Editing an antibody Fv against a Bacillota chemotaxis protein

The target is a chemotaxis protein from Bacillota, possibly a single domain of it: MKVEFLNPFVYAGLKVLASEAGLKSVVSDKPQMRKAIATLHAVNVVIGVMGSVQGLVVYGMELHMAKGIIRAMTGQDFPITDPMAESALGELANLITGYASGTLEQAGWPSRISPPRIVRGTGVRFANSAINMLTVPIITELGQITIYLALREVHPAARATGSEGPTGGMTG

The starting Fv, numbered sequentially along each chain: VH: QVQLQQSGAELVKPGASVKLSCKASGYTFTNYDINWVRQRPEQGLEWIGWIDPDYGITQYNEKFKGKATLTTDTSSSTAYMQLSRLTSEDSAVYFCARYNFTSGFDYWGQGTLVTVSA VL: DIVMTQSPATLSVTPGDRVSLSCRASQSDILVLHWYQQKSHESPRLLIKYASQSASGIPSRFSGSGSGSDFTLSINSVEPEDVGVYYCQNNIVTLRTFGAGTKLELK

The predicted pose of the binder on its target:
């Protein structure tokens, strides 16, 4: 995990939650390094990152937070299994990850992101073995969403070949 | 040629407010947040808060909540800090600084001296 | 809340000395730590980023090391122009705490 990538994602999370979910009280708690192999939350949105930066980003939250986000973004309540609910959570994750990816590209790390994958329930396996992730809780008036980062820089020659898929952890 | 040009010295009365400015040039203003830092006489650096010019998102050091208010005007590439209910404890030099995630506070303004008349 | 403790508060040196400035966090695991230099009547400037990486245009005599809660700025041969105050900074998006500084002065 390259720590230079931490702040772009935290910053993007704060911005997108405030602007797209209309949240007024959005703060980050202290980032921590932890090993993880599986989901830790009731709702998890997984996005793959590839290019000059490779790995996974996970947005973890409990049902209360997920329902609050869905209502804030759509104006309506939906069951968590509803396609509209999944679309709203995926869009939030895309906006956060896309913003951070754009910041990284401007700084010389061009990258692309995968479509979001929503994984419900704890203990759903991300990877073949435990991986180090930077974890960042974001606290809002609706509840908590945690950003998990398992991202590494890729050597320019390997990136230029384009023959290898994303590396550095979880599949999306 | 990144530059942060701060407004001139301020002499104000206790209980008043003051609005300091920080004009950015030489880069895309909306791509970087602006931080404000206080340095009281003979003392170290204290982070006040930052503002994102793109969305107006702010984060404050808890010590400065209610004291400092950060805003921007993207059309003039200028960040502002309003300090309210001034006391002699607020007499200091105030810096603005650009945040770059690759390097921290990479460019600083020259500082603005605020003197609250005792 | 994280308190950054720098020691010594003042360091008197002779040109050519090798010196080390300490920065300790009140809590474990500072992930993003930077070092700044402030000369008299000037704005601070970035010296070391991410604990150990030199900022652009910084002389090679400056180096940084450490991780977790204990960090060091080293100057391997002090020059007269290095007089000033040196600050460490924890730099995460929500909390950008400076240490109290170490004043470097000539004997």
């Amino acid at each position: 995990m390259k720590v230079e990538f931490l702040n772009p994602f935290v910053y993007a999370g704060l911005k997108v939650l405030a602007s797209e979910a209309g949240l007024k009280s959005v703060v980050s708690d202290k980032p921590q390094m932890r090993k993880a192999i599986a989901t830790l939350h009731a709702v998890n949105v997984v996005i793959g990152v590839m290019g000059s930066v490779q790995g996974l980003v996970v947005y973890g939250m409990e049902l209360h937070m997920a329902k609050g986000i869905i209502r804030a973004m759509t104006g309506q309540d939906f069951p968590i299994t509803d396609p509209m609910a999944e679309s709203a959570l995926g869009e939030l994750a895309n906006l956060i990850t896309g913003y951070a990816s754009g910041t990284l590209e401007q700084a010389g790390w061009p990258s692309r992101i995968s479509p979001p994958r929503i994984v419900r329930g704890t203990g759903v396996r991300f990877a073949n073995s435990a991986i180090n992730m930077l974890t960042v809780p974001i606290i809002t008036e609706l509840g908590q969403i945690t950003i998990y980062l398992a991202l590494r820089e890729v050597h320019p020659a390997a990136r230029a070949t384009g023959s290898e898929g994303p590396t550095g952890g979880m599949t999306g | 040629q990144v530059q942060l040009q701060q407004s001139g010295a301020e002499l104000v009365k206790p209980g008043a407010s003051v609005k300091l400015s920080c004009k950015a040039s030489g880069y895309t203003f909306t791509n970087y947040d602006i931080n404000w830092v206080r340095q009281r006489p003979e003392q170290g650096l204290e982070w006040i808060g930052w503002i994102d010019p793109d969305y107006g998102i702010t984060q404050y050091n808890e010590k400065f909540k209610g004291k400092a208010t950060l805003t921007t005007d993207t059309s003039s590439s200028t960040a502002y800090m309003q300090l309210s209910r001034l006391t002699s404890e607020d007499s200091a030099v105030y810096f603005c600084a650009r945040y770059n995630f690759t390097s921290g506070f990479d460019y600083w303004g020259q500082g603005t001296l605020v003197t609250v008349s005792a | 809340d994280i308190v950054m403790t720098q020691s010594p508060a003042t360091l008197s040196v002779t040109p050519g000395d090798r010196v080390s400035l300490s920065c300790r966090a009140s809590q474990s695991d500072i992930l993003v730590l930077h070092w700044y230099q402030q000369k008299s009547h000037e704005s601070p400037r970035l010296l070391i980023k991410y604990a150990s990486q030199s900022a652009s245009g910084i002389p090679s005599r400056f180096s940084g090391s450490g991780s977790g809660s204990d960090f060091t700025l080293s100057i391997n041969s002090v020059e007269p122009e290095d007089v000033g105050v040196y600050y460490c900074q924890n730099n995460i998006v929500t909390l950008r705490t400076f240490g109290a500084g170490t004043k470097l002065e000539l004997k």

All structures and outcomes here come from computation, not from experiment.

What consequence does heavy-chain D33T have for binding to the target?

Result: Predicted binding becomes much weaker. In the starting design, Asp33 of CDR-H1 hydrogen-bonds to target Tyr11 and rests against it, whereas the variant cannot be placed reliably. Threonine keeps a polar group, but probably cannot reproduce the carboxylate's reach or charge.

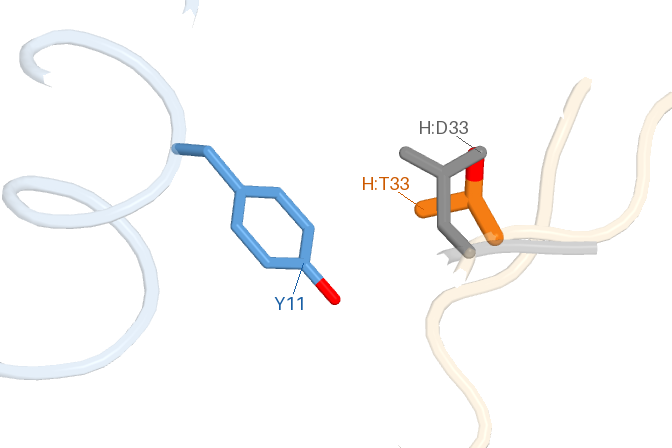
Heavy-chain D33T beside target Tyr11, with the old side chain gray, the new one orange and the target blue. In every panel, a dashed line is a polar contact in that particular model; a bond that most other predictions lack is treated as absent in the text.

Does the light-chain V93G variant represent an improvement in binding?

Result: No, it is a large predicted regression. Val93 of CDR-L3 lies against Asn7, Val10 and Tyr11 on a target helix. Glycine yields no dependable binding mode, perhaps because it removes a well-fitted side chain and loosens the loop.

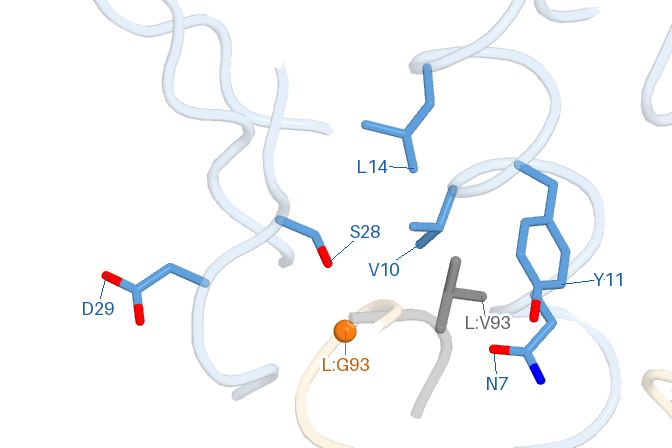
Light-chain V93G with nearby target residues, including Asn7, Val10 and Tyr11.

Is the interaction likely to be reinforced by heavy-chain I57T?

Result: No, it is predicted to be severely undermined. Ile57 of CDR-H2 covers target Lys15 and Ala18; with threonine, the arrangement of the complex is uncertain. The lysine's hydrocarbon stem and the alanine's methyl group plausibly suit isoleucine better than a smaller, more polar partner.

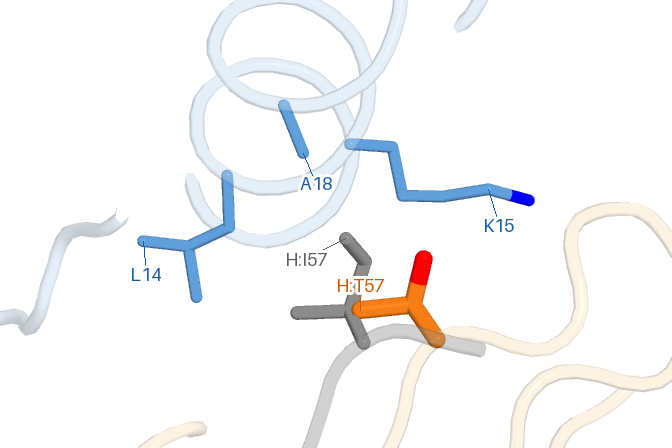
Heavy-chain I57T with target Leu14, Lys15 and Ala18.

How does heavy-chain W50V alter the way the binder recognises the target?

Result: Modelled recognition worsens. Trp50 of CDR-H2 spans target Tyr11 and Leu14, while valine only grazes Tyr11. A hydrogen bond appears between light-chain Thr94 and target Ser28, but apparently does not make up for the broad indole surface.

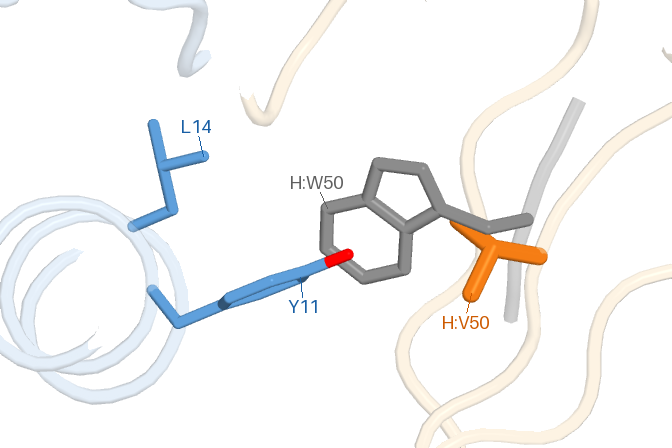
Heavy-chain W50V with target Tyr11 and Leu14.

Does light-chain V93L leave binding intact?

Result: No, it greatly impairs predicted binding. Valine's fit against target Asn7, Val10 and Tyr11 gives way to a complex too uncertain to interpret. Leucine is also hydrophobic, but it is longer and branches farther from the backbone, so shape seems to matter here.

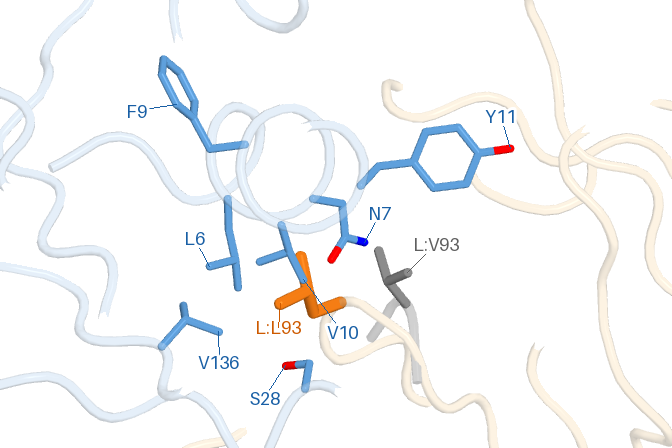
Light-chain V93L laid onto the earlier design's pose, near target residues including Asn7, Val10 and Tyr11.

What does light-chain V32F do to binding?

Result: Computed binding becomes far weaker. Val32 of CDR-L1 just brushes target Leu6 and Asn7, and the variant has no convincing placement. Light contact need not mean spare room, and a rigid ring may crowd the target helix or its own loop.

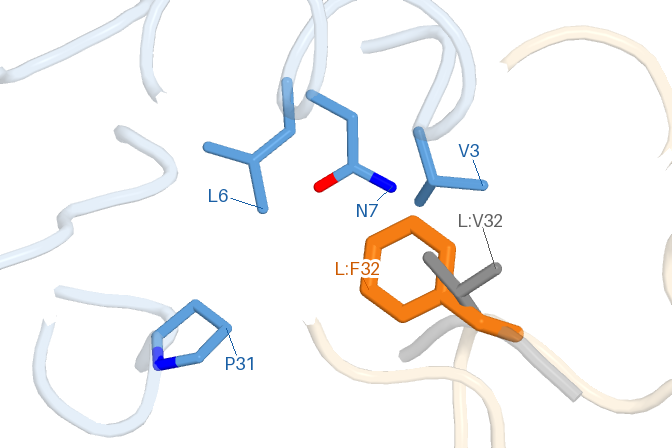
Light-chain V32F with target Val3, Leu6, Asn7 and Pro31.

Is the light-chain V93A variant an improvement?

Result: No, predicted binding falls sharply, and the variant's contacts cannot be assigned with confidence. Alanine presumably covers too little of target Asn7, Val10 and Tyr11. With glycine, alanine and leucine all faring badly, the site appears to need something close to valine's size and branching.

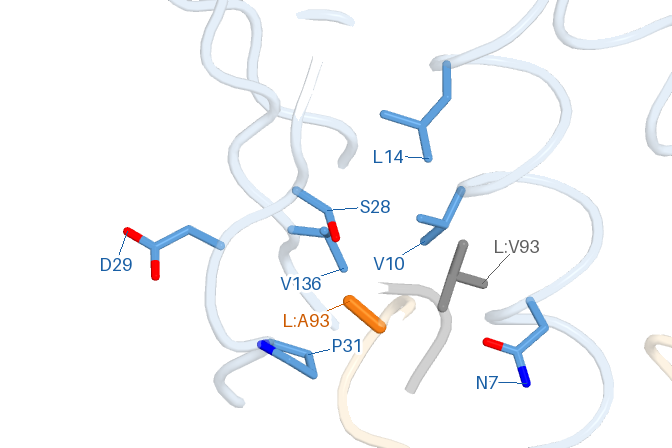
Light-chain V93A with surrounding target residues, including Asn7, Val10 and Leu14.

Is heavy-chain F101L likely to reinforce the interaction?

Result: Yes, it is predicted to do so, and this variant replaces the starting design as the incumbent. Phe101 of CDR-H3 contacts target Glu4, Pro8, Thr103, Leu104, Ala107 and Trp109. With leucine the Fv shifts, and the new side chain meets target Asn7, Tyr11 and Thr103.

Heavy-chain Tyr55 now reaches target Ala18, heavy-chain Ile57 reaches target Leu14, and heavy-chain Thr102 trades target Trp109 for Ala107. Packing is lost between heavy-chain Tyr99 and target Asn7, and between light-chain Tyr50 and target Val3. The benefit may come from reseating the whole interface more than from leucine's own contacts.

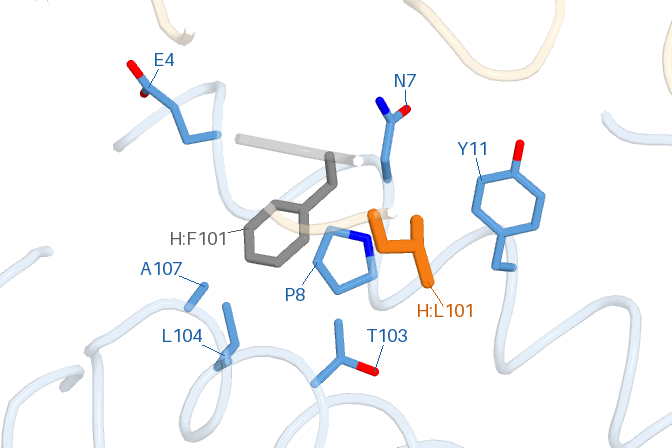
Heavy-chain F101L among target residues including Asn7, Pro8, Tyr11, Thr103 and Ala107.

How does light-chain V32H change recognition of the target?

Result: Predicted recognition is far worse than the incumbent's. Val32 now rests on target Val3. Histidine contacts target Val3, Glu4 and Asn7, hydrogen-bonding to Asn7 and the Val3 backbone, while light-chain Ile30 loses target Met33. These contacts do not readily explain so large a drop. As with phenylalanine, a ring may be too bulky here.

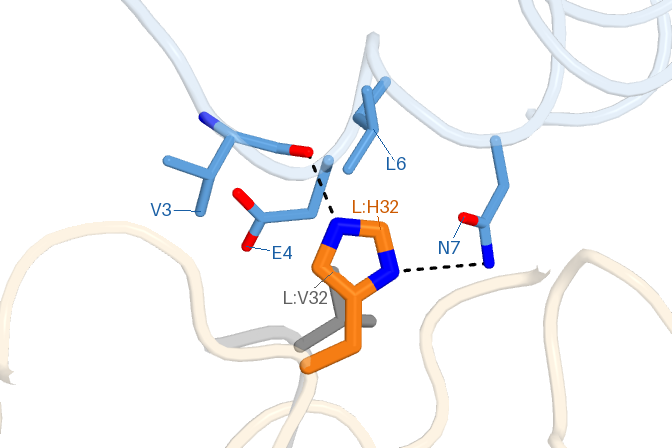
Light-chain V32H with target Val3, Glu4, Leu6 and Asn7.

Does binding stay intact with heavy-chain T102N?

Result: No, it is expected to be badly impaired. Thr102 of CDR-H3 sits against Gln106 and Ala107 on another target helix, and asparagine leaves the docking unresolved. Threonine's compact, branched shape may fit this surface better than a longer side chain.

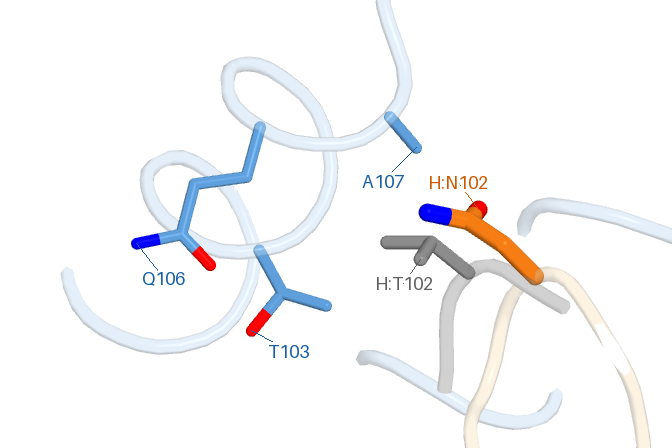
Heavy-chain T102N with target Thr103, Gln106 and Ala107.

What consequence does light-chain L31I have for binding?

Result: Predicted binding becomes much stronger, and the edit joins heavy-chain F101L in the incumbent. Leu31 of CDR-L1 contacts target Leu6, Pro31 and Leu134 in the starting design, but by this stage only skims target Val3, as does isoleucine. Nearby, light-chain Val32 gains target Glu4 and light-chain Ile30 loses target Met33. Such small changes leave the size of the gain unexplained, though branching next to the backbone might favor a useful loop shape.

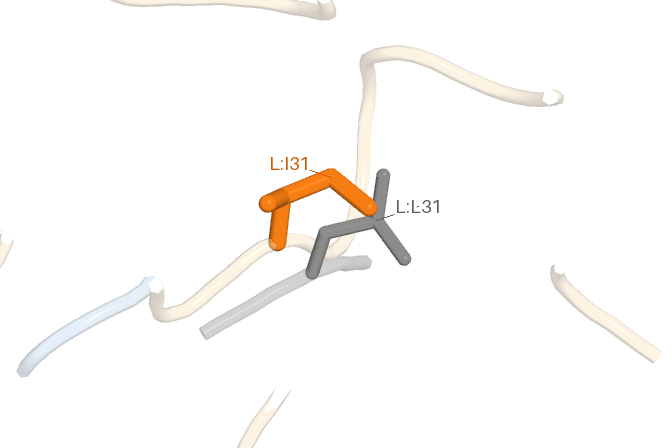
Light-chain L31I, with no target residue close enough to be drawn.

Does the light-chain Y50K variant improve on the incumbent?

Result: No, modelled binding regresses. Tyrosine and lysine at this CDR-L2 position both lie against target Glu4, but lysine forms no salt bridge despite its complementary charge. Heavy-chain Thr102 loses target Gln106, and light-chain Ile30 loses target Gln32 and Leu134, suggesting that the ring helps orient the Fv.

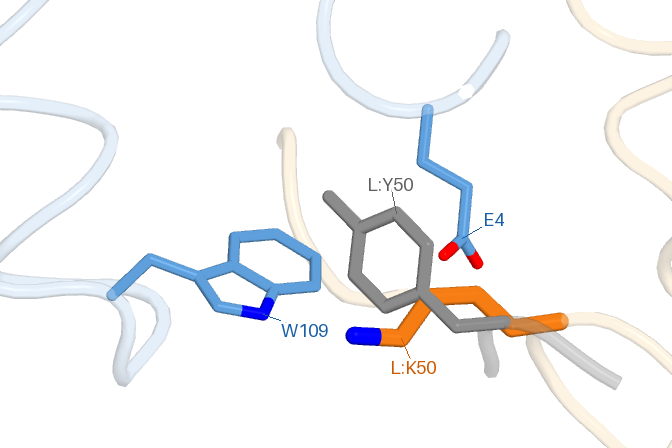
Light-chain Y50K with target Glu4 and Trp109.

Is the interaction likely to be strengthened by heavy-chain T102L?

Result: No, it is predicted to be undermined. Leucine keeps threonine's contact with target Ala107 but exchanges target Gln106 for Thr103, and light-chain Val32 parts from target Glu4. Since polar asparagine and nonpolar leucine both fall short, threonine's shape probably matters more than polarity alone.

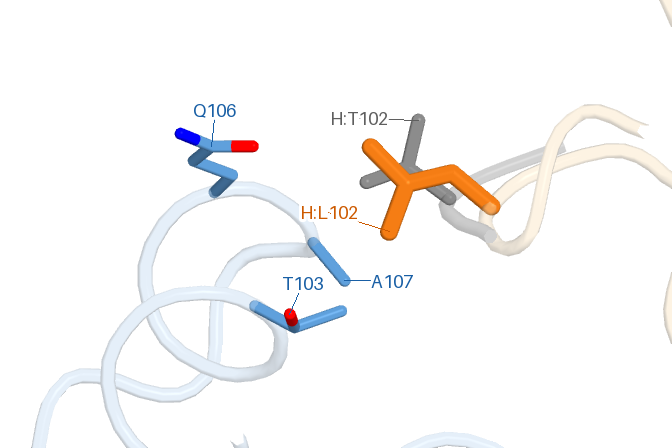
Heavy-chain T102L with target Thr103, Gln106 and Ala107.

How does heavy-chain Y55L affect recognition of the target?

Result: Computed recognition improves, and the edit is kept. In CDR-H2, leucine covers target Lys15, Ala18 and Ser19, just as tyrosine does. Target Lys15 swaps a salt bridge with heavy-chain Asp54 for one with heavy-chain Asp33, and gains packing from heavy-chain Ile57. Light-chain Ile30 recovers target Met33. Meanwhile, heavy-chain Asp33 stops leaning on target Tyr11, and heavy-chain Tyr99 loses its hydrogen bond to target Asn7. The smaller side chain may let its neighbours settle more favorably around the lysine.

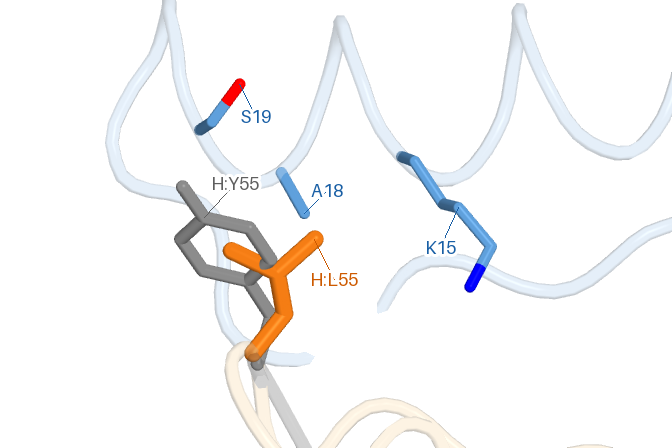
Heavy-chain Y55L with target Lys15, Ala18 and Ser19.

The best design overall carries heavy-chain Y55L and F101L with light-chain L31I. It has a confidently modelled interface and is predicted to bind far better than the start.

Its sequence is: VH: QVQLQQSGAELVKPGASVKLSCKASGYTFTNYDINWVRQRPEQGLEWIGWIDPDLGITQYNEKFKGKATLTTDTSSSTAYMQLSRLTSEDSAVYFCARYNLTSGFDYWGQGTLVTVSA VL: DIVMTQSPATLSVTPGDRVSLSCRASQSDIIVLHWYQQKSHESPRLLIKYASQSASGIPSRFSGSGSGSDFTLSINSVEPEDVGVYYCQNNIVTLRTFGAGTKLELK

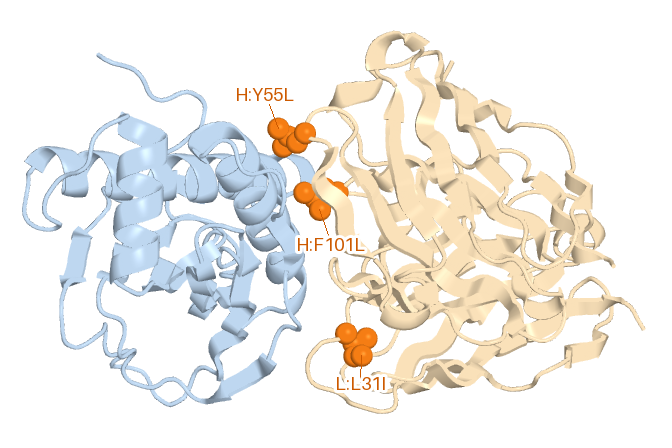
The whole final complex, with the target pale blue, the binder pale orange and the side chains that differ from the start as orange spheres.

The predictions favor a binder that closely fits the target's helical face from Val3 to Ser19. Target Tyr11 and Leu14 suit a broad aromatic, heavy-chain Trp50, while target Val10 and Tyr11 suit the compact light-chain Val93. Around target Lys15 and Ala18, the favored arrangement combines aliphatic heavy-chain Leu55 and Ile57 with acidic heavy-chain Asp33 and Asp52, which pair with the lysine's charge.

In the heavy chain's CDR-H3, leucine is preferred to phenylalanine at 101, and threonine is preferred at 102, facing target Gln106 and Ala107. The light chain does best with branched Ile31 and Val32, and with aromatic Tyr50 against target Glu4. Light-chain Ile30 covers target Pro31 to Met33 and Leu134, though no variant tests it.

The predictions argue against rings at light-chain 32, resizing light-chain 93, lysine at light-chain 50, shrinking heavy-chain 50, threonine at heavy-chain 33 or 57, and longer side chains at heavy-chain 102. The edits they favor all replace one largely hydrophobic side chain with an aliphatic one of equal or smaller size, and only at particular positions.